Single mutations in a minibinder directed at a Chamaesiphon nitrogen fixation protein

The starting design was a helical minibinder of 87 residues, modelled against a nitrogen fixation protein from Chamaesiphon, or possibly one domain of it.

Starting design: NEKIKSLDKLIKISKEISPSLLFQALLILYFKAKSEEEKEFILKKMKENKAEILKEGEENEEELREFMKKNFTKEDLKKIKKILGIN

Target: MVLDRQSTKASKSLMCPSADAEMSGSVIFGIVVGTPEEPHVVHLDRVKPIPPELLALDAPVKPAEMFRIAATCIENGCAHFDGAKCRLTARIVDGLPTVTDRLPACAIRATCRWWYQEGAAACLRCQQVVRDNYVASEELIDAIDPSVYED

Predicted complex (target, then binder):
């Protein structure tokens, strides 16, 4: 698919690192491990495609509870995007503690929206961000809640 | 039965994506299981993959012990330890 790239360099096929398996261009780039109270992500050496059968499962967990998934940033189609930048990554940097003191290896960094906007500050916090974590901290819940933008 | 078939497929996918993290995937699934039938199926999968799980555990023994102690009831730990032949 050919994208129209006349607007800005910021829109050149950037990826959201906090996505669901059903989203366009989705890939697995990490595995969720740890506890429900302290989940974290171990990055894969390279991205893996979403197996089609994964989308149809009626299992006790959703794919994003076990896999860290990236997909095409839909920019203004996303509640977090304000016309110029992703507010989610900014809230992650402002609201969450660092969980590592070294930049982790990341298979999607070169095209990552969060890296593009916040750089290492996002990456030092990224591996604690797990979608559909039902024992999430108040800080994580507040950071990922798009309803704060409704007013 | 459809939920068990889905669980079996999910376990196979997880093993293919990251075989060195199979035990951690099985522990997460066991914690989130909705029924005793699902829990028993996951225990069966732990037994079927015992050699790989014990190898993974030897590399991360202290971390896995703390994870299991924090997150599982004594009853669940007893079942898992019995299946894996560990104390």
């Amino acid at each position: 698919m050919v994208l129209d790239r006349q607007s800005t360099k910021a829109s050149k096929s950037l990826m959201c690192p906090s996505a669901d398996a059903e989203m366009s261009g989705s890939v697995i780039f990490g595995i969720v491990v740890g506890t429900p109270e302290e989940p974290h992500v171990v990055h894969l050496d390279r991205v893996k495609p979403i197996p089609p059968e994964l989308l149809a499962l009626d299992a006790p967990v959703k794919p994003a509870e076990m896999f860290r998934i990236a997909a095409t940033c839909i920019e203004n189609g996303c509640a977090h995007f304000d016309g110029a930048k992703c507010r989610l990554t900014a809230r992650i940097v402002d609201g969450l503690p660092t969980v590592t003191d070294r930049l982790p290896a990341c298979a999607i960094r070169a095209t990552c929206r969060w890296w593009y906007q916040e750089g290492a500050a996002a990456c030092l916090r990224c591996q604690q961000v797990v979608r559909d974590n039902y024992v999430a901290s108040e800080e994580l819940i507040d950071a990922i809640d798009p309803s704060v933008y409704e007013d | 039965n459809e939920k068990i078939k889905s669980l079996d497929k999910l376990i196979k996918i997880s093993k293919e994506i990251s075989p060195s993290l199979l035990f951690q995937a099985l522990l997460i699934l066991y914690f989130k299981a909705k029924s005793e039938e699902e829990k028993e199926f996951i225990l069966k999968k732990m037994k079927e993959n015992k050699a790989e799980i014990l190898k993974e555990g030897e590399e991360n023994e202290e971390e896995l012990r703390e994870f299991m102690k924090k997150n599982f009831t004594k009853e669940d730990l007893k079942k898992i330890k019995k299946i894996l032949g560990i104390n």

Binder helix 1 lay along target Pro51, Leu54 and Leu57 to Pro60, and reached target Met66 and Phe67. The following loop and helix 2 covered the target strand bearing Ile31 and Val33 and extended to Glu65, while helix 4 met the target loop at Gly34 and Thr35. All structures and binding changes were computed predictions, and none was checked by measurement. Each design carried one mutation and was compared with the working design, the best sequence up to that point.

Design 1. Ala25 in binder helix 2, which only grazed target Met66, was mutated to Gln. The design was predicted to bind far better and became the working design. Gln25 lay against target Ile31 and Met66 and hydrogen-bonded to the backbone of Val32 and Met66. Its amide probably satisfied main-chain groups beyond the reach of alanine.

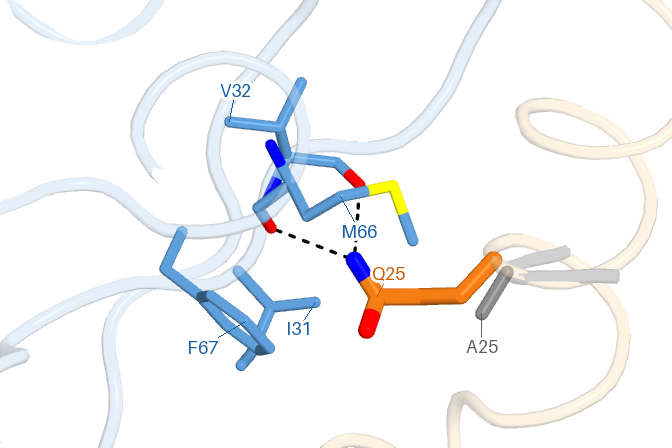
Ala25 to Gln beside target Ile31, Val32 and Met66, with the old side chain gray, the new one orange and target residues blue. Throughout, dashed lines are the polar contacts of just the one model drawn; the text counts only contacts that most of the models share.

Design 2. One turn along helix 2, Ile28, which touched target Val32, Val33 and Met66, was changed to Arg. Predicted binding was better, and the mutation was carried forward. Arg28 kept those neighbours and added hydrogen bonds to the backbone of target Gly34, Thr35 and Glu65. Its aliphatic stem apparently stood in for isoleucine while the guanidinium reached polar partners.

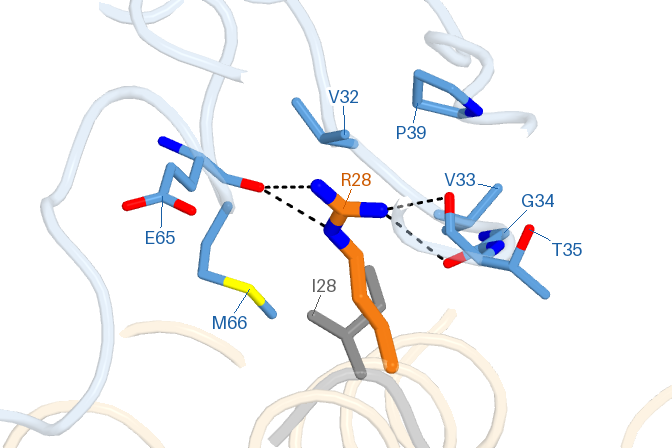
Ile28 to Arg, with target Val32 to Thr35, Glu65 and Met66.

Design 3. Ser6 to Lys altered a helix 1 residue that contacted target Asp58 and Ala59 and hydrogen-bonded to the Asp58 backbone. The variant was predicted to bind about equally well, and Ser6 stayed. Lysine preserved the hydrogen bond and formed a salt bridge with Asp58, but lost helix 1 contacts with target Pro60 and Phe67 may have offset this.

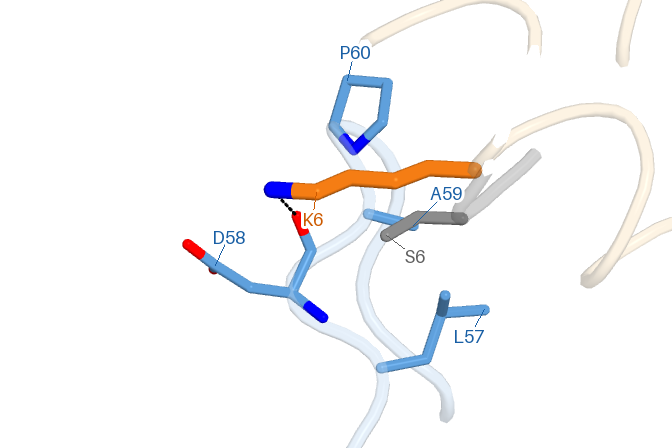
Ser6 to Lys beside target Leu57 to Pro60.

Design 4. Lys32 in helix 2, which rested on target Val61 and formed a salt bridge with Glu65, was replaced by Arg. Predicted binding was essentially unchanged, so lysine was retained. Arg32 kept the salt bridge and met target Tyr134 instead of Val61, suggesting that the two cations served similarly here.

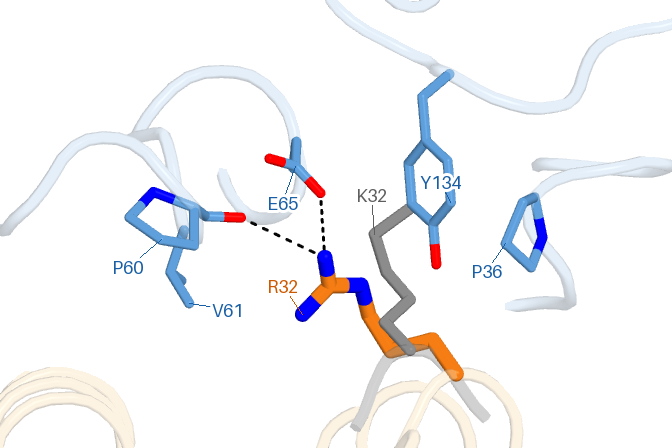
Lys32 to Arg, with target Val61, Glu65 and Tyr134.

Design 5. Binder Arg28, which spanned target Val32 to Thr35, Glu65 and Met66, was mutated to Ser. This design was predicted to bind worse and was set aside. Ser28 held only the Val33 contact and the Gly34 backbone hydrogen bond, and binder Gln25 lost its bond to target Val32. Serine was probably too short to bridge the two target segments.

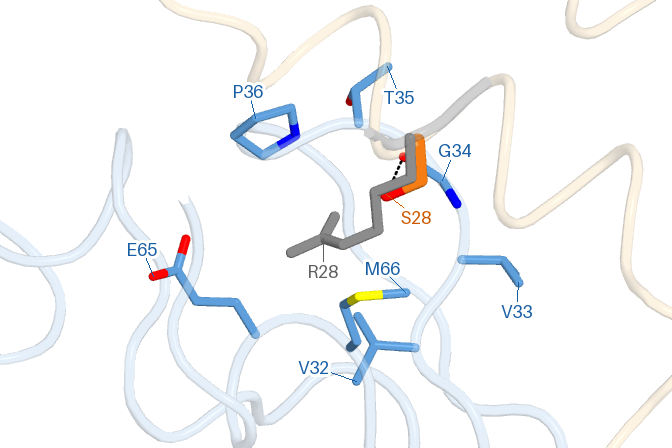
Arg28 to Ser amid target Val32 to Pro36, Glu65 and Met66.

Design 6. Leu21, in the loop between binder helices 1 and 2, sat against target Ile31 and Val42 and was changed to Ala. Far worse binding was predicted. Ala21 merely brushed target Ile31 and Val33, and binder Gln25 and Arg28 lost contacts along the same strand. Leucine likely both covered this nonpolar patch and helped seat helix 2.

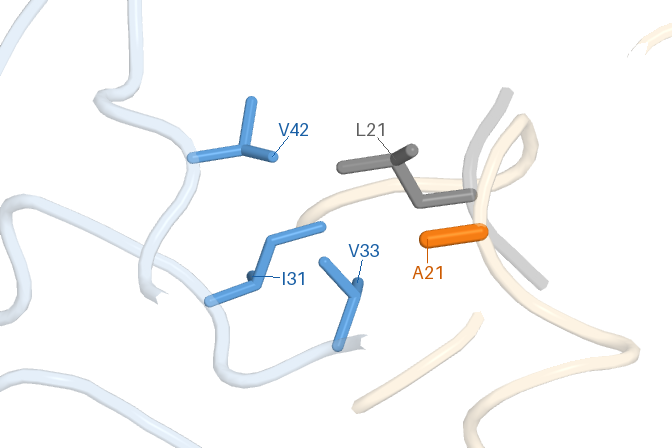
Leu21 to Ala, with target Ile31, Val33 and Val42.

Design 7. Ile17 at the end of helix 1, a neighbour of target Phe67, was replaced by Met. The design was predicted to bind worse. Met17 nevertheless kept that contact, reached target Ile28, Lys48 and Pro51, and hydrogen-bonded to Lys48 through its own backbone, while binder Arg28 left target Met66. The contacts did not readily explain the result, although ordering a more flexible side chain may have carried a cost.

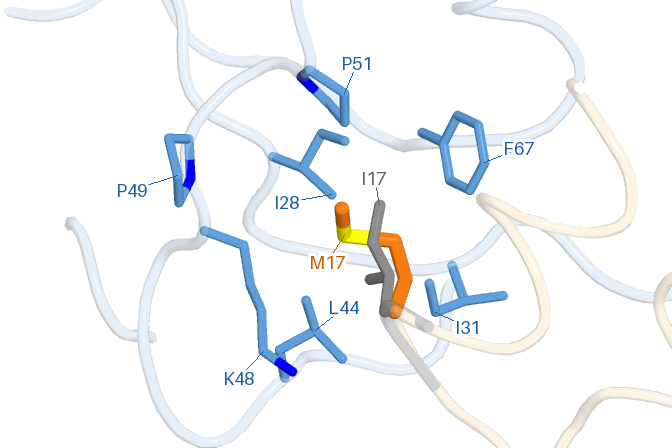
Ile17 to Met among target Ile28, Lys48, Pro51 and Phe67.

Design 8. Lys9 to Gln removed a charge from helix 1, where the lysine leaned on target Leu57. The variant was predicted to bind much as before and was not adopted. Gln9 also touched Leu57, so the charge appeared to matter little.

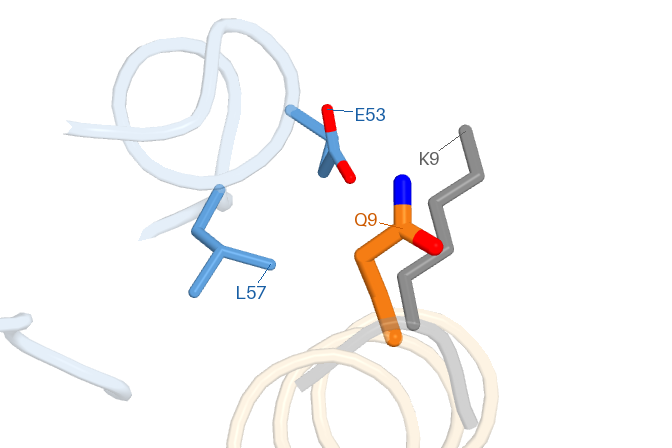
Lys9 to Gln beside target Glu53 and Leu57.

Design 9. Ser14 in helix 1, which touched target Phe67, was mutated to Leu. Predicted binding became worse. Leu14 contacted both target Met66 and Phe67, but binder Ile13 parted from Phe67 and binder Gln25 lost its hydrogen bond to the Met66 backbone. The larger side chain may have crowded its neighbours.

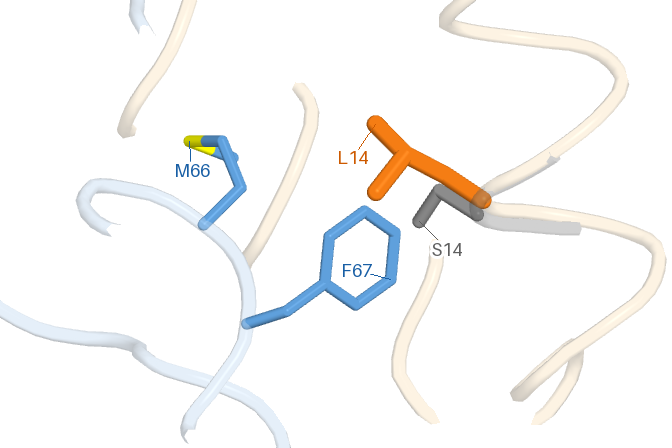
Ser14 to Leu, with target Met66 and Phe67.

Design 10. Binder Gln25, hydrogen-bonded to the backbone of target Val32 and Met66, was changed to Tyr. The result was predicted to bind far worse. Tyr25 still lay against target Ile31 and Met66 but made neither hydrogen bond. A hydroxyl on a rigid ring presumably could not reproduce the geometry of the amide.

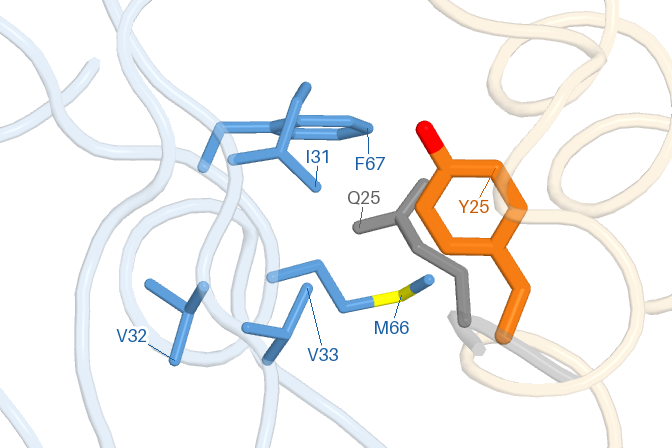
Gln25 to Tyr beside target Ile31, Val32 and Met66.

Design 11. Gln25 to Phe placed a nonpolar ring at the same binder position, where glutamine sat against target Ile31 and Met66. This too was predicted to bind far worse. Phe25 touched target Met66 and Phe67 without the backbone hydrogen bonds. New contacts elsewhere, with target Lys48, Asp58 and Pro60, apparently did not compensate.

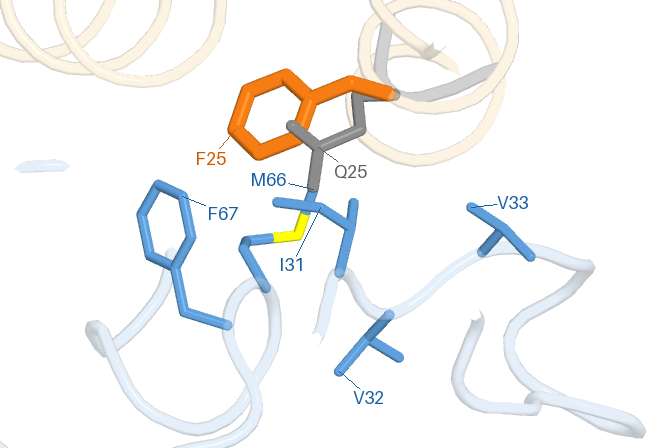
Gln25 to Phe, with target Ile31, Val32, Met66 and Phe67.

Design 12. Binder Ile17, adjoining target Phe67, was mutated to Glu. The prediction was for worse binding. Glu17 remained against Phe67 and engaged target Lys48 through a salt bridge and a hydrogen bond from its own backbone. The ion pair probably did not repay the cost of stripping water from a carboxylate beside an aromatic ring.

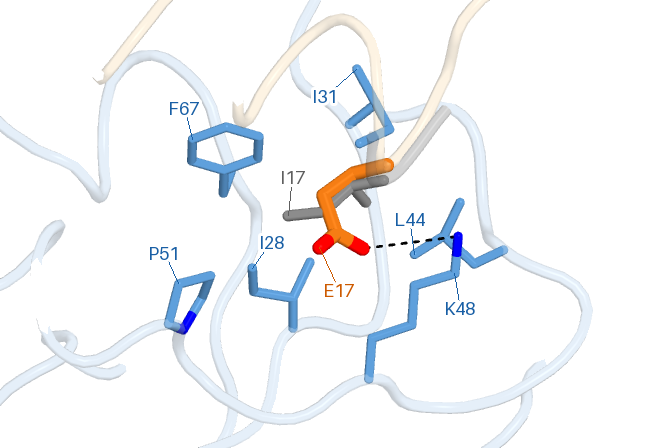
Ile17 to Glu among target Ile28, Leu44, Lys48 and Phe67.

Design 13. The binder's own Phe67, in helix 4, covered target Gly34 and Thr35 and was replaced by Ser. The design was predicted to bind worse. Ser67 scarcely reached Thr35. Glycine leaves the main chain exposed, and a broad ring likely covered this loop as a small side chain could not.

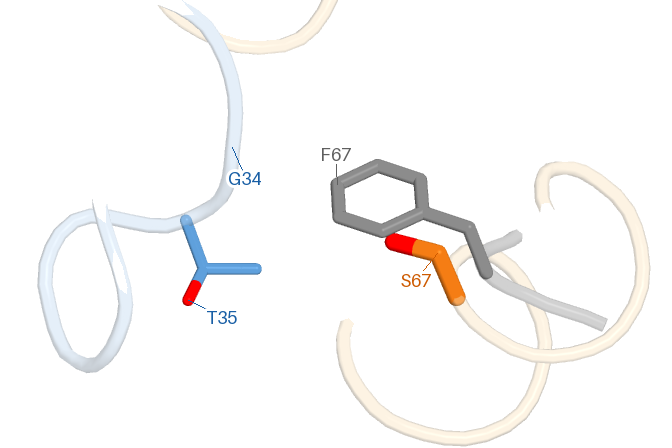
Binder Phe67 to Ser beside target Gly34 and Thr35.

Design 14. Gln25 to Ala restored the starting residue, now alongside binder Arg28, in place of the amide bonded to target Val32 and Met66. Predicted binding was far worse. Ala25 made only marginal contact with Met66, and Arg28 came away from target Val33, among other losses. In agreement with design 1, the glutamine appeared important whether binder position 28 held Ile or Arg.

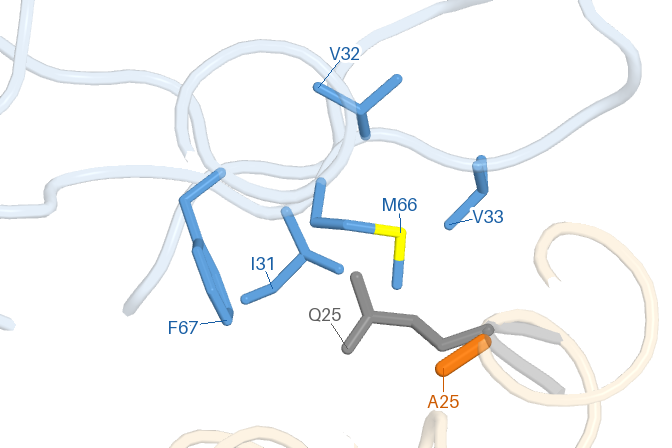
Gln25 to Ala, with target Ile31 to Val33 and Met66.

Design 15. Binder Phe67, lying over target Gly34 and Thr35, was changed to Thr. Worse binding was predicted. Thr67 had no persistent contact with the target, which, as with serine, suggested that helix 4 needed a large side chain here to reach the loop.

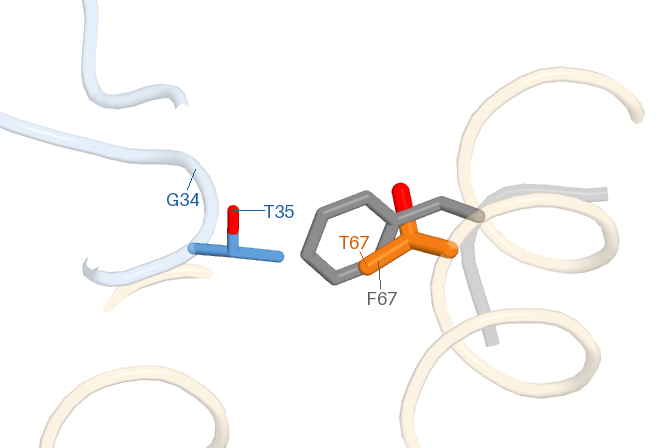
Binder Phe67 to Thr, with target Gly34 and Thr35.

Design 16. Ile17 to Gln put a neutral amide at the helix 1 position facing target Phe67. This variant was predicted to bind worse. Gln17 touched target Ile28, Lys48 and Phe67, with a hydrogen bond from its backbone to Lys48, and binder Arg28 lost contact with target Met66. As with methionine, a longer, flexible chain seemed a poorer fit than compact, branched isoleucine.

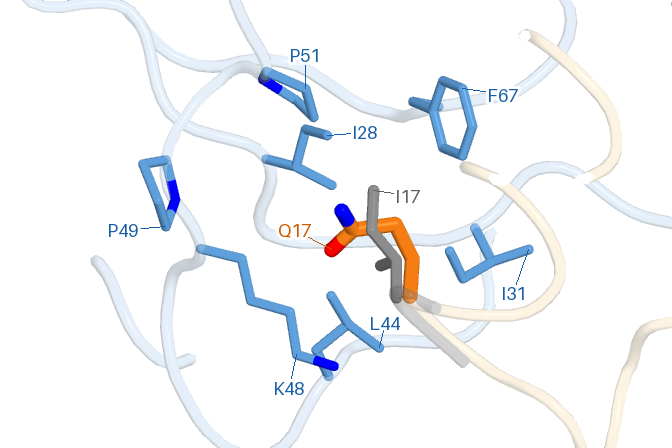
Ile17 to Gln beside target Ile28, Lys48 and Phe67.

Design 17. Binder Ile17, in contact with target Phe67, was mutated to Asp. The design was predicted to bind far worse. Asp17 touched only target Lys48, and binder Ile13 separated from target Glu53. Unlike Met, Glu and Gln, aspartate gave up the Phe67 contact, which together with its charge may account for the larger penalty.

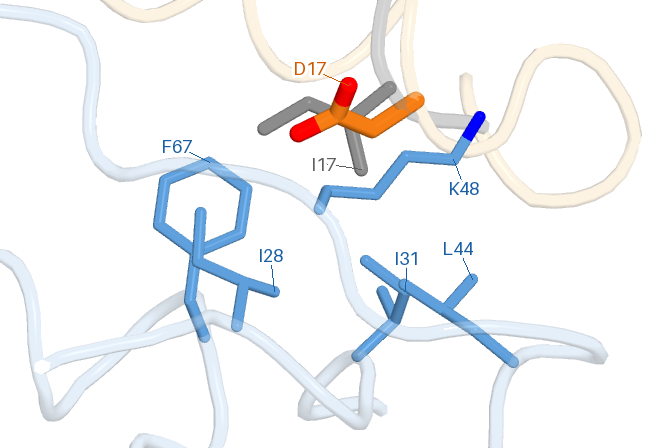
Ile17 to Asp among target Ile28, Leu44, Lys48 and Phe67.

Design 18. Binder Lys32, which touched target Val61 and paired with Glu65, was replaced by Phe. Better binding was predicted, and the mutation was kept. Phe32 lay against target Pro36, Val61 and Glu65, and binder Arg28 took over the salt bridge with Glu65. The ring probably suited the proline and valine surfaces better than Lys or Arg had, without leaving the acid unpaired.

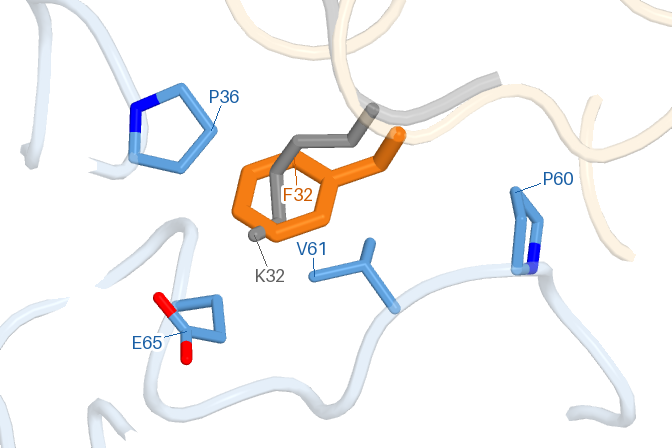
Lys32 to Phe, with target Pro36, Val61 and Glu65.

Design 18 ranked highest overall, combining Ala25 to Gln, Ile28 to Arg and Lys32 to Phe along one face of helix 2. It was predicted to bind far better than the starting design, and its interface was modelled with confidence.

Final design: NEKIKSLDKLIKISKEISPSLLFQQLLRLYFFAKSEEEKEFILKKMKENKAEILKEGEENEEELREFMKKNFTKEDLKKIKKILGIN

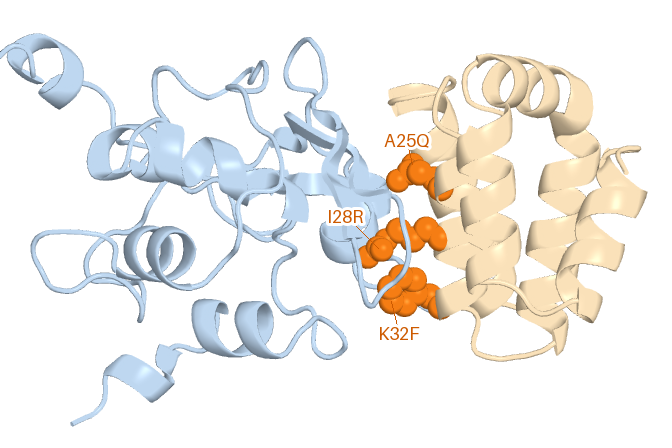
The whole final complex, with the target pale blue, the binder pale orange and the side chains that differ from the start as orange spheres.

Taken together, the predictions favored a binder that hydrogen-bonded to the target's backbone and covered the nonpolar surface around it. Binder position 25 called for a glutamine amide reaching the main chain of target Val32 and Met66, and position 28 for the length and hydrogen-bond donors of arginine, linking target Gly34 and Thr35 with Glu65. Around these, the preferred binder residues were hydrophobic: Ile17 against target Phe67, Leu21 over target Ile31 and Val42, Phe32 against target Pro36 and Val61, and the binder's Phe67 over target Gly34 and Thr35. The charge changes tried at binder positions 6 and 9 made little difference.

The predictions most strongly disfavored alanine or an aromatic ring at binder position 25, alanine at 21 and aspartate at 17. They also went against small polar residues at 28 and 67, the bulk of leucine at 14, and longer, flexible side chains at 17, even where these added contacts or a salt bridge.